# Shaping a minibinder against YxiS

A methionine on one helix of YxiS, a protein from Bacillaceae, offered its flexible, nonpolar side chain to two helices of an 85-residue minibinder. Around it lay more hydrophobic helical surface, scattered charges and an acidic loop. All structures and binding effects described here were computed, and none was measured.

Target sequence: MDHRSKEKEIIEKYQQDEKMMILAFAQWCINHDIDPVEVYSIAYPQQEENTLLKEAVASTVSKEESEEIPLSSLFAVFEIYGNEELAFALSEKVKSLK

Starting binder sequence: PPPPPERRRRRREELREAFLAMKKLLVRKAKKIKRDYGYRDDEAFEKLIEEFESFVDRMKEEMGPDETEFIEEKFRRFVRFVRRQ

Modelled complex:
Amino acid sequence: MDHRSKEKEIIEKYQQDEKMMILAFAQWCINHDIDPVEVYSIAYPQQEENTLLKEAVASTVSKEESEEIPLSSLFAVFEIYGNEELAFALSEKVKSLK
Amino acid sequence: PPPPPERRRRRREELREAFLAMKKLLVRKAKKIKRDYGYRDDEAFEKLIEEFESFVDRMKEEMGPDETEFIEEKFRRFVRFVRRQ
Repeated sequence: MDHRSKEKEIIEKYQQDEKMMILAFAQWCINHDIDPVEVYSIAYPQQEENTLLKEAVASTVSKEESEEIPLSSLFAVFEIYGNEELAFALSEKVKSLK
Repeated sequence: PPPPPERRRRRREELREAFLAMKKLLVRKAKKIKRDYGYRDDEAFEKLIEEFESFVDRMKEEMGPDETEFIEEKFRRFVRFVRRQ
């Protein structure tokens, strides 16, 4: 097993971890009539396309079918994964709607 | 020095809520996968289990040993549910 195979395995695990965070983020946005793509582009303005976000949005359910996700719980998830950019972008979006 | 006990308890409560919400979202995702696939094999469901297991492992690390049995029981029930779809 060479380093490149191990590196690929580590990258894939990291992407799996991020998928759950992105799904929770996307679903929260859908539940509150916010475009998750808009908020994500604020957090990561240099990324032209994000496959994980597109997959997450496709995996969301309607807000009528979804459970409520407390905002504090979503921020706790961001903190676990160290995603300060997405946390800040969402925080600013929520603040702007008040 | 370790974080204050109140802050760790509040953090665990927030993570517990996030875990339960995520589990319920993935139950809905499993139902959507079944609804959308006409010939779909078990690979999509096993991938979903793997993705949730990674999250479960992370939650056990963050929430500590007092929550481990609760999380594992919920995960086992999730796995049984998905595999019966």

That methionine, target Met20, touched Met22 and Leu26 of binder helix 1 and Phe55 of binder helix 2. Helix 1 ran from target Glu79 and Ile80 toward the loop carrying Val61, Glu65 and Glu67, while helix 2 passed target Asp17, Lys19, Ile80 and Tyr81. Each variant was made from the best design so far, called the current lead, and compared with it.

## The edges of the binding face

The first variant combined three binder mutations: Ala18 to Asn, Arg58 to Ile and Glu62 to Arg. Ala18, in helix 1, had rested against target Ser73. In helix 2, Arg58 had touched target Ile80 and Tyr81 and hydrogen-bonded to the Ile80 backbone, while Glu62 also lay against Ile80.

Computed binding went down sharply, and the binder could not be placed reliably. Crowding at position 18 or altered chemistry around target Ile80 might have been responsible, but the effects could not be separated. The starting design remained the current lead.

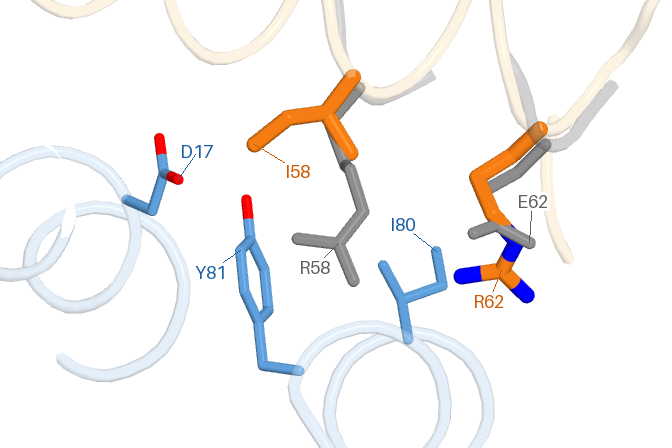
Binder Arg58 to Ile and Glu62 to Arg, overlaid on the earlier pose near target Asp17, Ile80 and Tyr81, with old side chains gray, new ones orange and target residues blue. Here and below, any dashes link polar atoms that lie close in one sampled model; the text counts only contacts that most of the models share.

Binder Lys29 to Glu reversed the charge of a helix 1 residue that had leaned on target Ser59 and hydrogen-bonded to it. The variant ranked lower and was dropped. Glu29 only grazed Ser59, and the binder shifted on the target. A carboxylate may have been unwelcome on a stretch of helix that approached the target's acidic loop.

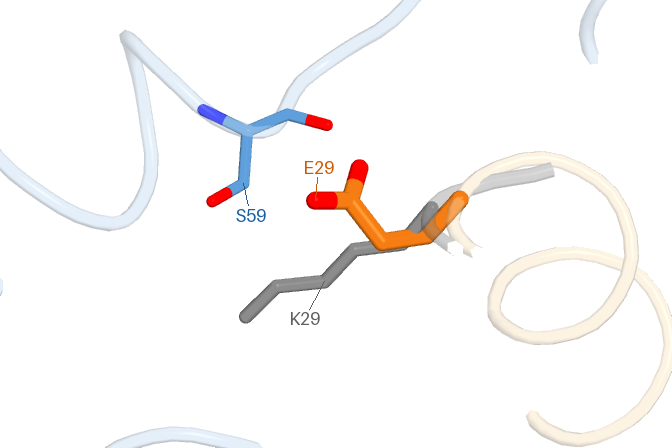
Binder Lys29 to Glu, beside target Ser59.

In helix 2, binder Glu50 to Gln removed the charge from a side chain that had just brushed target Gln16. The mutation was predicted to be neutral and was not kept. Gln50 made no lasting target contact, although binder Ala21 now touched target Ile69. Position 50 probably lay too far toward the rim for its charge to matter much.

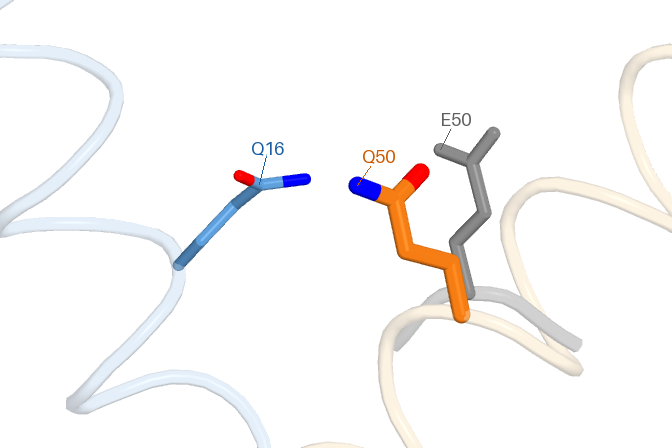
Binder Glu50 to Gln, beside target Gln16.

## Along helix 1

Binder Leu15 to Tyr placed an aromatic ring where leucine had contacted target Ala76 and Ile80. This was predicted to strengthen binding, and the variant became the current lead.

Tyr15 retained both contacts and also reached target Glu79, lying against it and forming a hydrogen bond. Tyrosine likely suited this mixed surface because its ring could cover nonpolar atoms while its hydroxyl met a polar partner. Elsewhere, binder Met22, Leu25 and Lys32 gained contacts with target Val77, Ala24 and Val61, respectively. The gain came despite the loss of the salt bridge from binder Arg11 to target Glu79 and the hydrogen bond from binder Arg58 to the target Ile80 backbone.

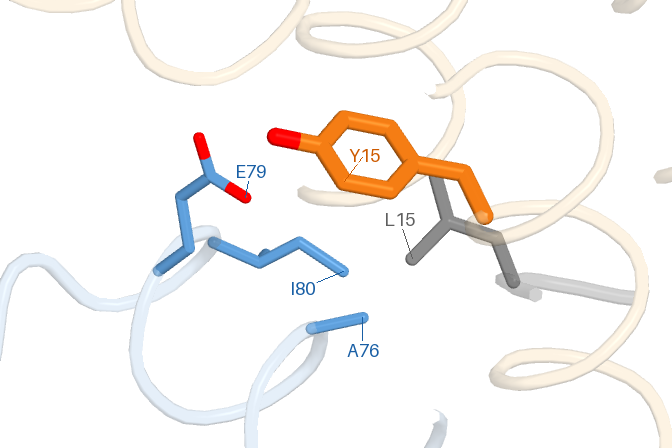
Binder Leu15 to Tyr, with target Ala76, Glu79 and Ile80.

The next variant carried binder Arg8 to Lys, Leu25 to Met and Leu26 to Glu. Arg8 had only skimmed target Glu79, whereas Leu25 had nestled against target Leu23, Ala24 and Gln27, and Leu26 against target Met20.

The combination was predicted to be strongly deleterious and was discarded. No dependable bound arrangement emerged. Glu26 was the likeliest culprit, since pressing a charge against methionine strips away its water without supplying a partner. That remained an inference, because none of the three mutations was tried alone.

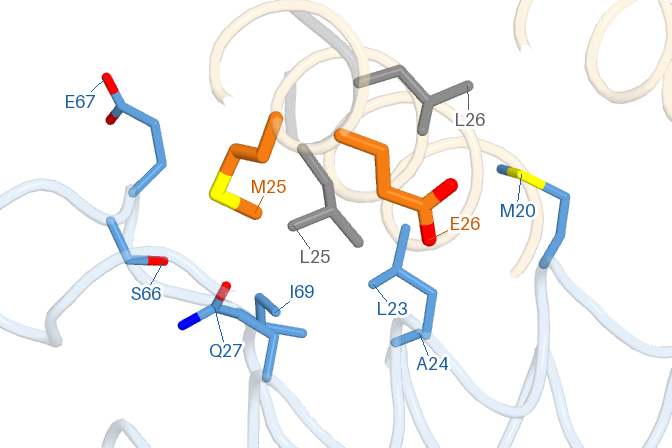
Binder Leu25 to Met and Leu26 to Glu, overlaid on the earlier pose among target residues including Met20, Leu23, Ala24 and Gln27.

Binder Lys29 to Val put a short, branched side chain where lysine still touched target Ser59. Computed binding went up, and Val29 joined Tyr15 in the current lead.

Valine itself made only glancing contact with target Leu23, Ser59 and Val61. However, binder Arg28 now lay against target Val61, binder Lys32 hydrogen-bonded to the target Thr60 backbone, and binder Glu51 touched target Met20. A compact, uncharged residue may have let its neighbors settle closer. Glutamate and valine had both removed the lysine, with opposite outcomes, so the chemistry of the replacement appeared to be what mattered.

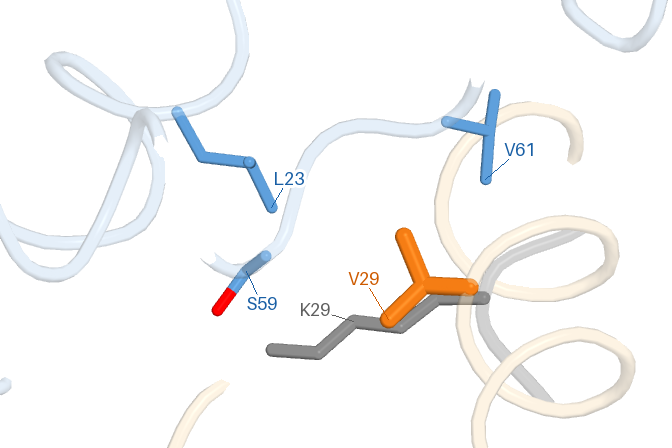
Binder Lys29 to Val, with target Leu23, Ser59 and Val61.

## The surface around the interface

Binder Glu13 to Ala trimmed a helix 1 residue that had no regular partner on the target. The ranking was essentially unchanged, and the mutation was not adopted. Ala13 also stayed clear of the target. The salt bridge between binder Arg11 and target Glu79 reappeared without a benefit, which suggested that this pair contributed little.

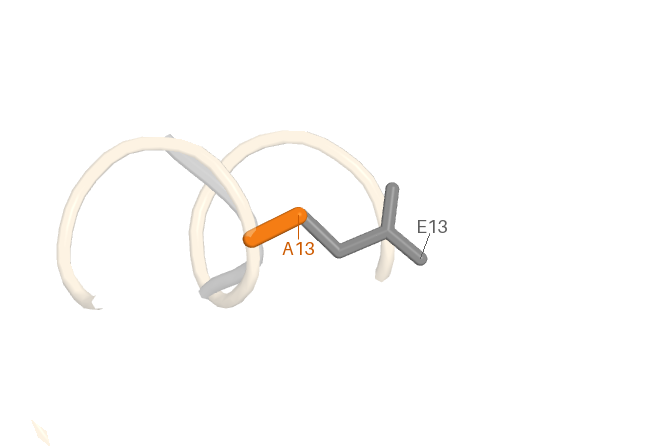
Binder Glu13 to Ala, with no target residue close enough to draw.

Near the end of helix 3, binder Arg84 to Ser replaced another residue without persistent target contact. Computed binding held about level, so Arg84 stayed. Serine found no partner either, and the lost charge was probably too remote to affect the interface.

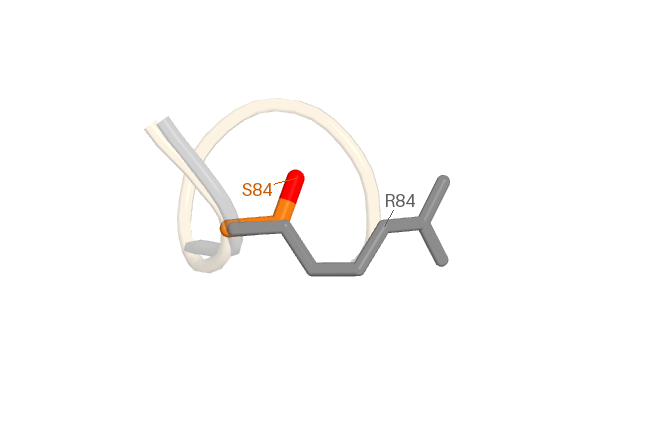
Binder Arg84 to Ser, with no target residue within drawing range.

## Helix 2 and the adjoining part of helix 3

Three binder mutations came together in helix 2: Glu50 to Arg, Glu51 to Met and Met59 to Leu. Glu50 had no consistent target contact. Glu51 had lain against target Lys19 and Met20, forming a salt bridge with the lysine, and Met59 had touched target Ile80. The variant ranked higher, and all three mutations passed into the current lead.

Met51 gave up the salt bridge but kept contact with target Lys19 and Met20 and extended to Leu23. Arg50 remained unengaged, and Leu59 only brushed target Ile80. Binder Phe55 gained contacts with target Val77 and Ile80, while binder Lys47 no longer sat close to the like charge of target Lys19. Better nonpolar coverage by Met51 was a plausible explanation, but the closer fit of Phe55 or reduced repulsion could also have helped. No single mutation could be credited.

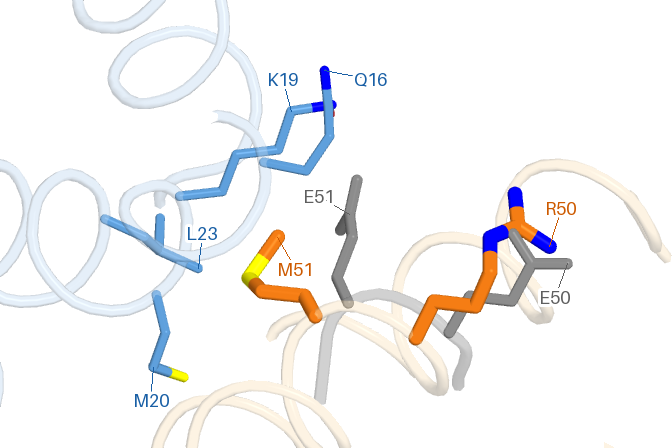
Binder Glu51 to Met and Glu50 to Arg, with target Gln16, Lys19, Met20 and Leu23.

Binder Asp66 to Glu lengthened an acidic helix 3 side chain that had not engaged the target. It was predicted to be neutral and was left behind. Glu66 likewise made no sustained contact, so the same charge on a longer arm presumably changed little.

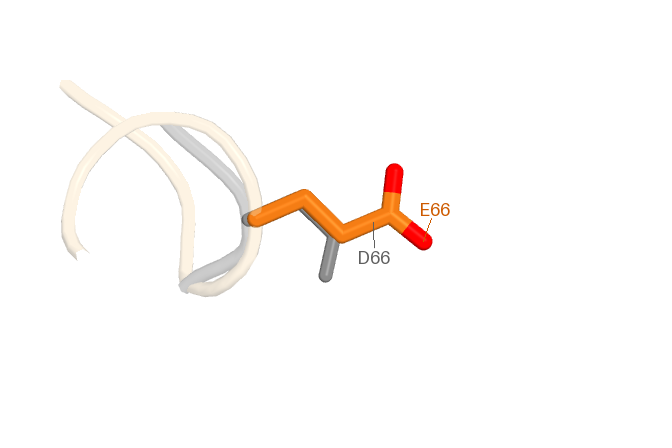
Binder Asp66 to Glu, with no target residue near enough to show.

Binder Leu59 to Lys introduced a charge at a helix 2 position that had only lightly touched target Ile80. Computed binding went down steeply, and the current lead kept its leucine. The complex could no longer be modelled with confidence.

So faint a contact did not explain so large a loss. Both methionine and leucine had been accommodated here, suggesting a nonpolar environment in which lysine either buried a charge beside target Ile80 or disturbed the packing of the binder's own helices.

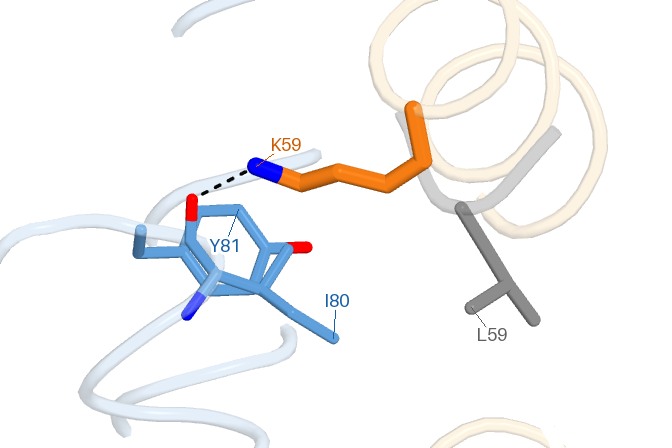
Binder Leu59 to Lys, with target Ile80 and Tyr81.

## The flanks near target Tyr81 and Val61

Another variant combined binder Lys23 to Ala, Ile33 to Leu and Arg58 to Lys. The first two residues, in helix 1, had no stable target contacts. In the current lead, Arg58 touched target Tyr14, Asp17, Ile80 and Tyr81, formed a salt bridge with Asp17 and once again hydrogen-bonded to the Ile80 backbone.

The variant ranked about the same and was not retained. Ala23 and Leu33 stayed off the target, and Lys58 kept only the contact with Tyr81. Unless the other mutations compensated, the arginine's network was worth less than its appearance suggested.

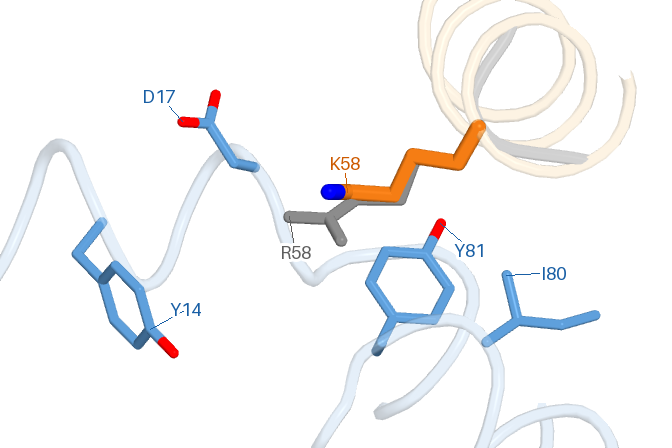
Binder Arg58 to Lys, with target Tyr14, Asp17, Ile80 and Tyr81.

On its own, binder Arg58 to Val removed both the charge that had paired with target Asp17 and the long side chain that had reached Tyr14, Ile80 and Tyr81. The predicted effect was neutral, leaving the current lead in place. Val58 touched just Ile80. The arginine's polar bonds may have done little more than repay the cost of taking a flexible, charged group out of water.

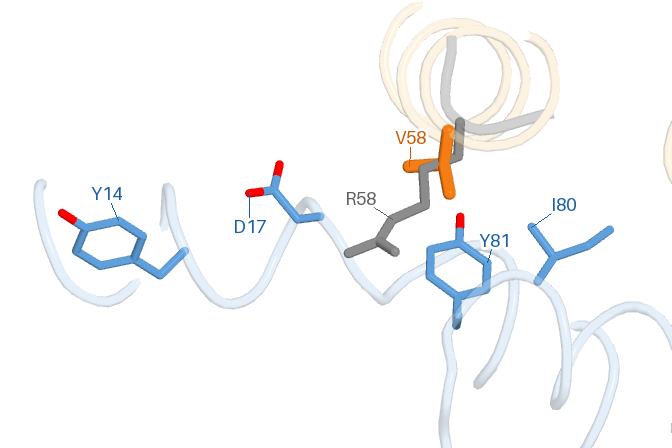
Binder Arg58 to Val, near target Tyr14, Asp17, Ile80 and Tyr81.

Binder Ile33 to Leu was then made singly, at a position that had no enduring target contact. Computed binding scarcely moved, and Ile33 was kept. Leu33 also remained apart from the target, and the two similar hydrophobic residues seemed interchangeable here.

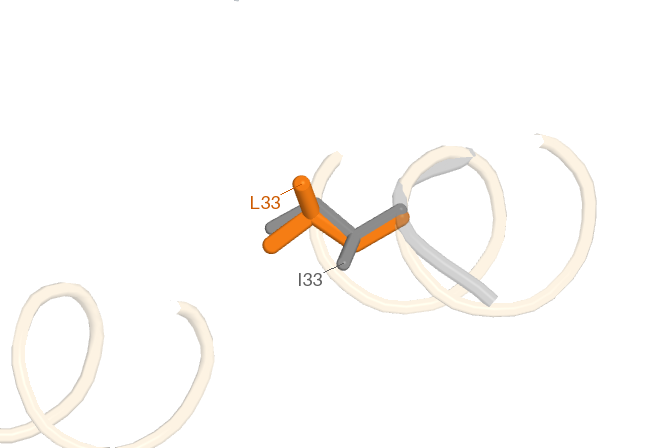
Binder Ile33 to Leu, with no target residue close enough to appear.

Binder Arg58 to Gln substituted a neutral amide for the group that had bonded to target Asp17 and the Ile80 backbone. This variant ranked alongside the current lead and did not replace it. Gln58 rested against target Ile80 and Tyr81 without either polar bond.

With lysine, valine and glutamine all tolerated, position 58 looked permissive. In hindsight, Asn18 or Arg62 became the likelier cause of the first variant's large loss, although Ile58 was never tested alone.

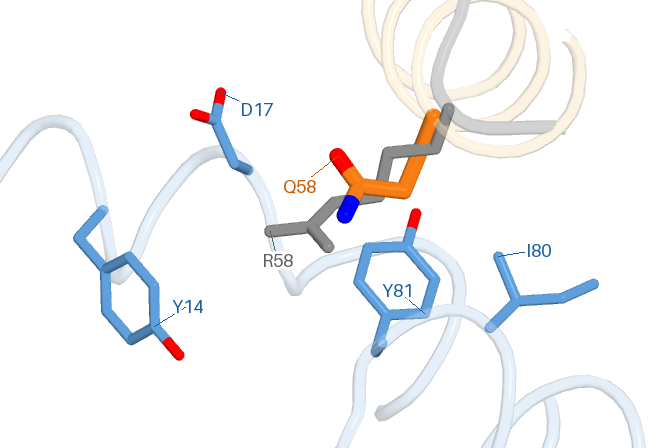
Binder Arg58 to Gln, beside target Tyr14, Asp17, Ile80 and Tyr81.

Binder Lys32 to Val shortened a helix 1 residue that had touched target Val61 and hydrogen-bonded to the backbones of target Ala58 and Thr60. The mutation was predicted to leave binding much as it was and was not carried forward. Val32 kept the Val61 contact but lost the hydrogen bonds, while binder Arg28 gained contact with target Glu65. Either those bonds added little, or the new packing offset their loss.

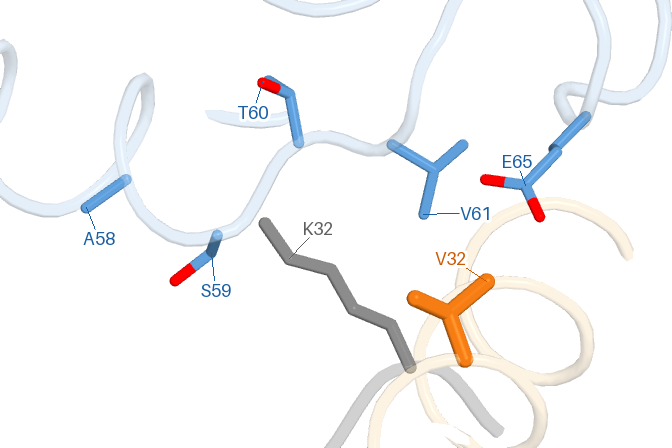
Binder Lys32 to Val, with target Ala58, Ser59, Thr60, Val61 and Glu65.

## The interface as a whole

The best design overall carried Leu15 to Tyr, Lys29 to Val, Glu50 to Arg, Glu51 to Met and Met59 to Leu. It ranked far higher than the starting design, and its interface was predicted with confidence.

Final binder sequence: PPPPPERRRRRREEYREAFLAMKKLLVRVAKKIKRDYGYRDDEAFEKLIRMFESFVDRLKEEMGPDETEFIEEKFRRFVRFVRRQ

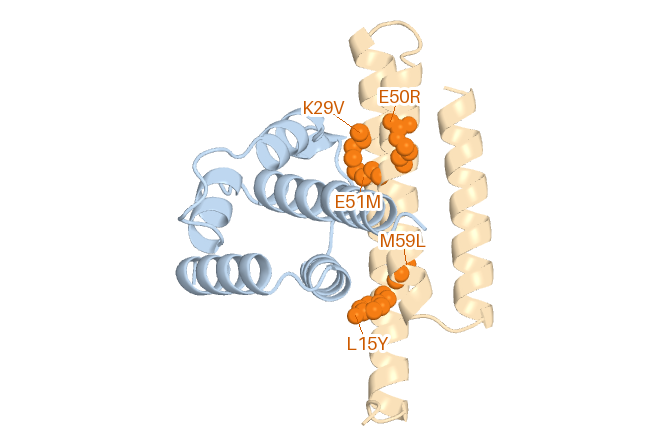
The whole final complex, with the target pale blue, the binder pale orange and side chains that differ from the start shown as orange spheres.

The predictions favored a hydrophobic binder face over target Met20, Leu23, Ala24, Val77 and Ile80. Binder Met22, Leu25, Leu26, Met51 and Phe55 supplied it, although their individual contributions were not isolated. The clearest single preferences were tyrosine at binder position 15, which combined packing with a hydrogen bond to target Glu79, and compact, uncharged valine at position 29. Position 59 appeared to need a nonpolar side chain despite its slight contact with the target.

Around this center, binder Arg28 and Arg35 formed salt bridges with target Glu67 and Glu65, and binder Ser54 hydrogen-bonded to target Asp17, but their value went untested. The polar bonds of binder Lys32 and Arg58 could be given up at little predicted cost, and mutations away from the interface offered no gain on their own. The predictions argued against glutamate at binder position 29 and lysine at 59. Less certainly, they favored keeping position 18 small, avoiding arginine at 62 and keeping charge out of position 26, where the binder covered target Met20.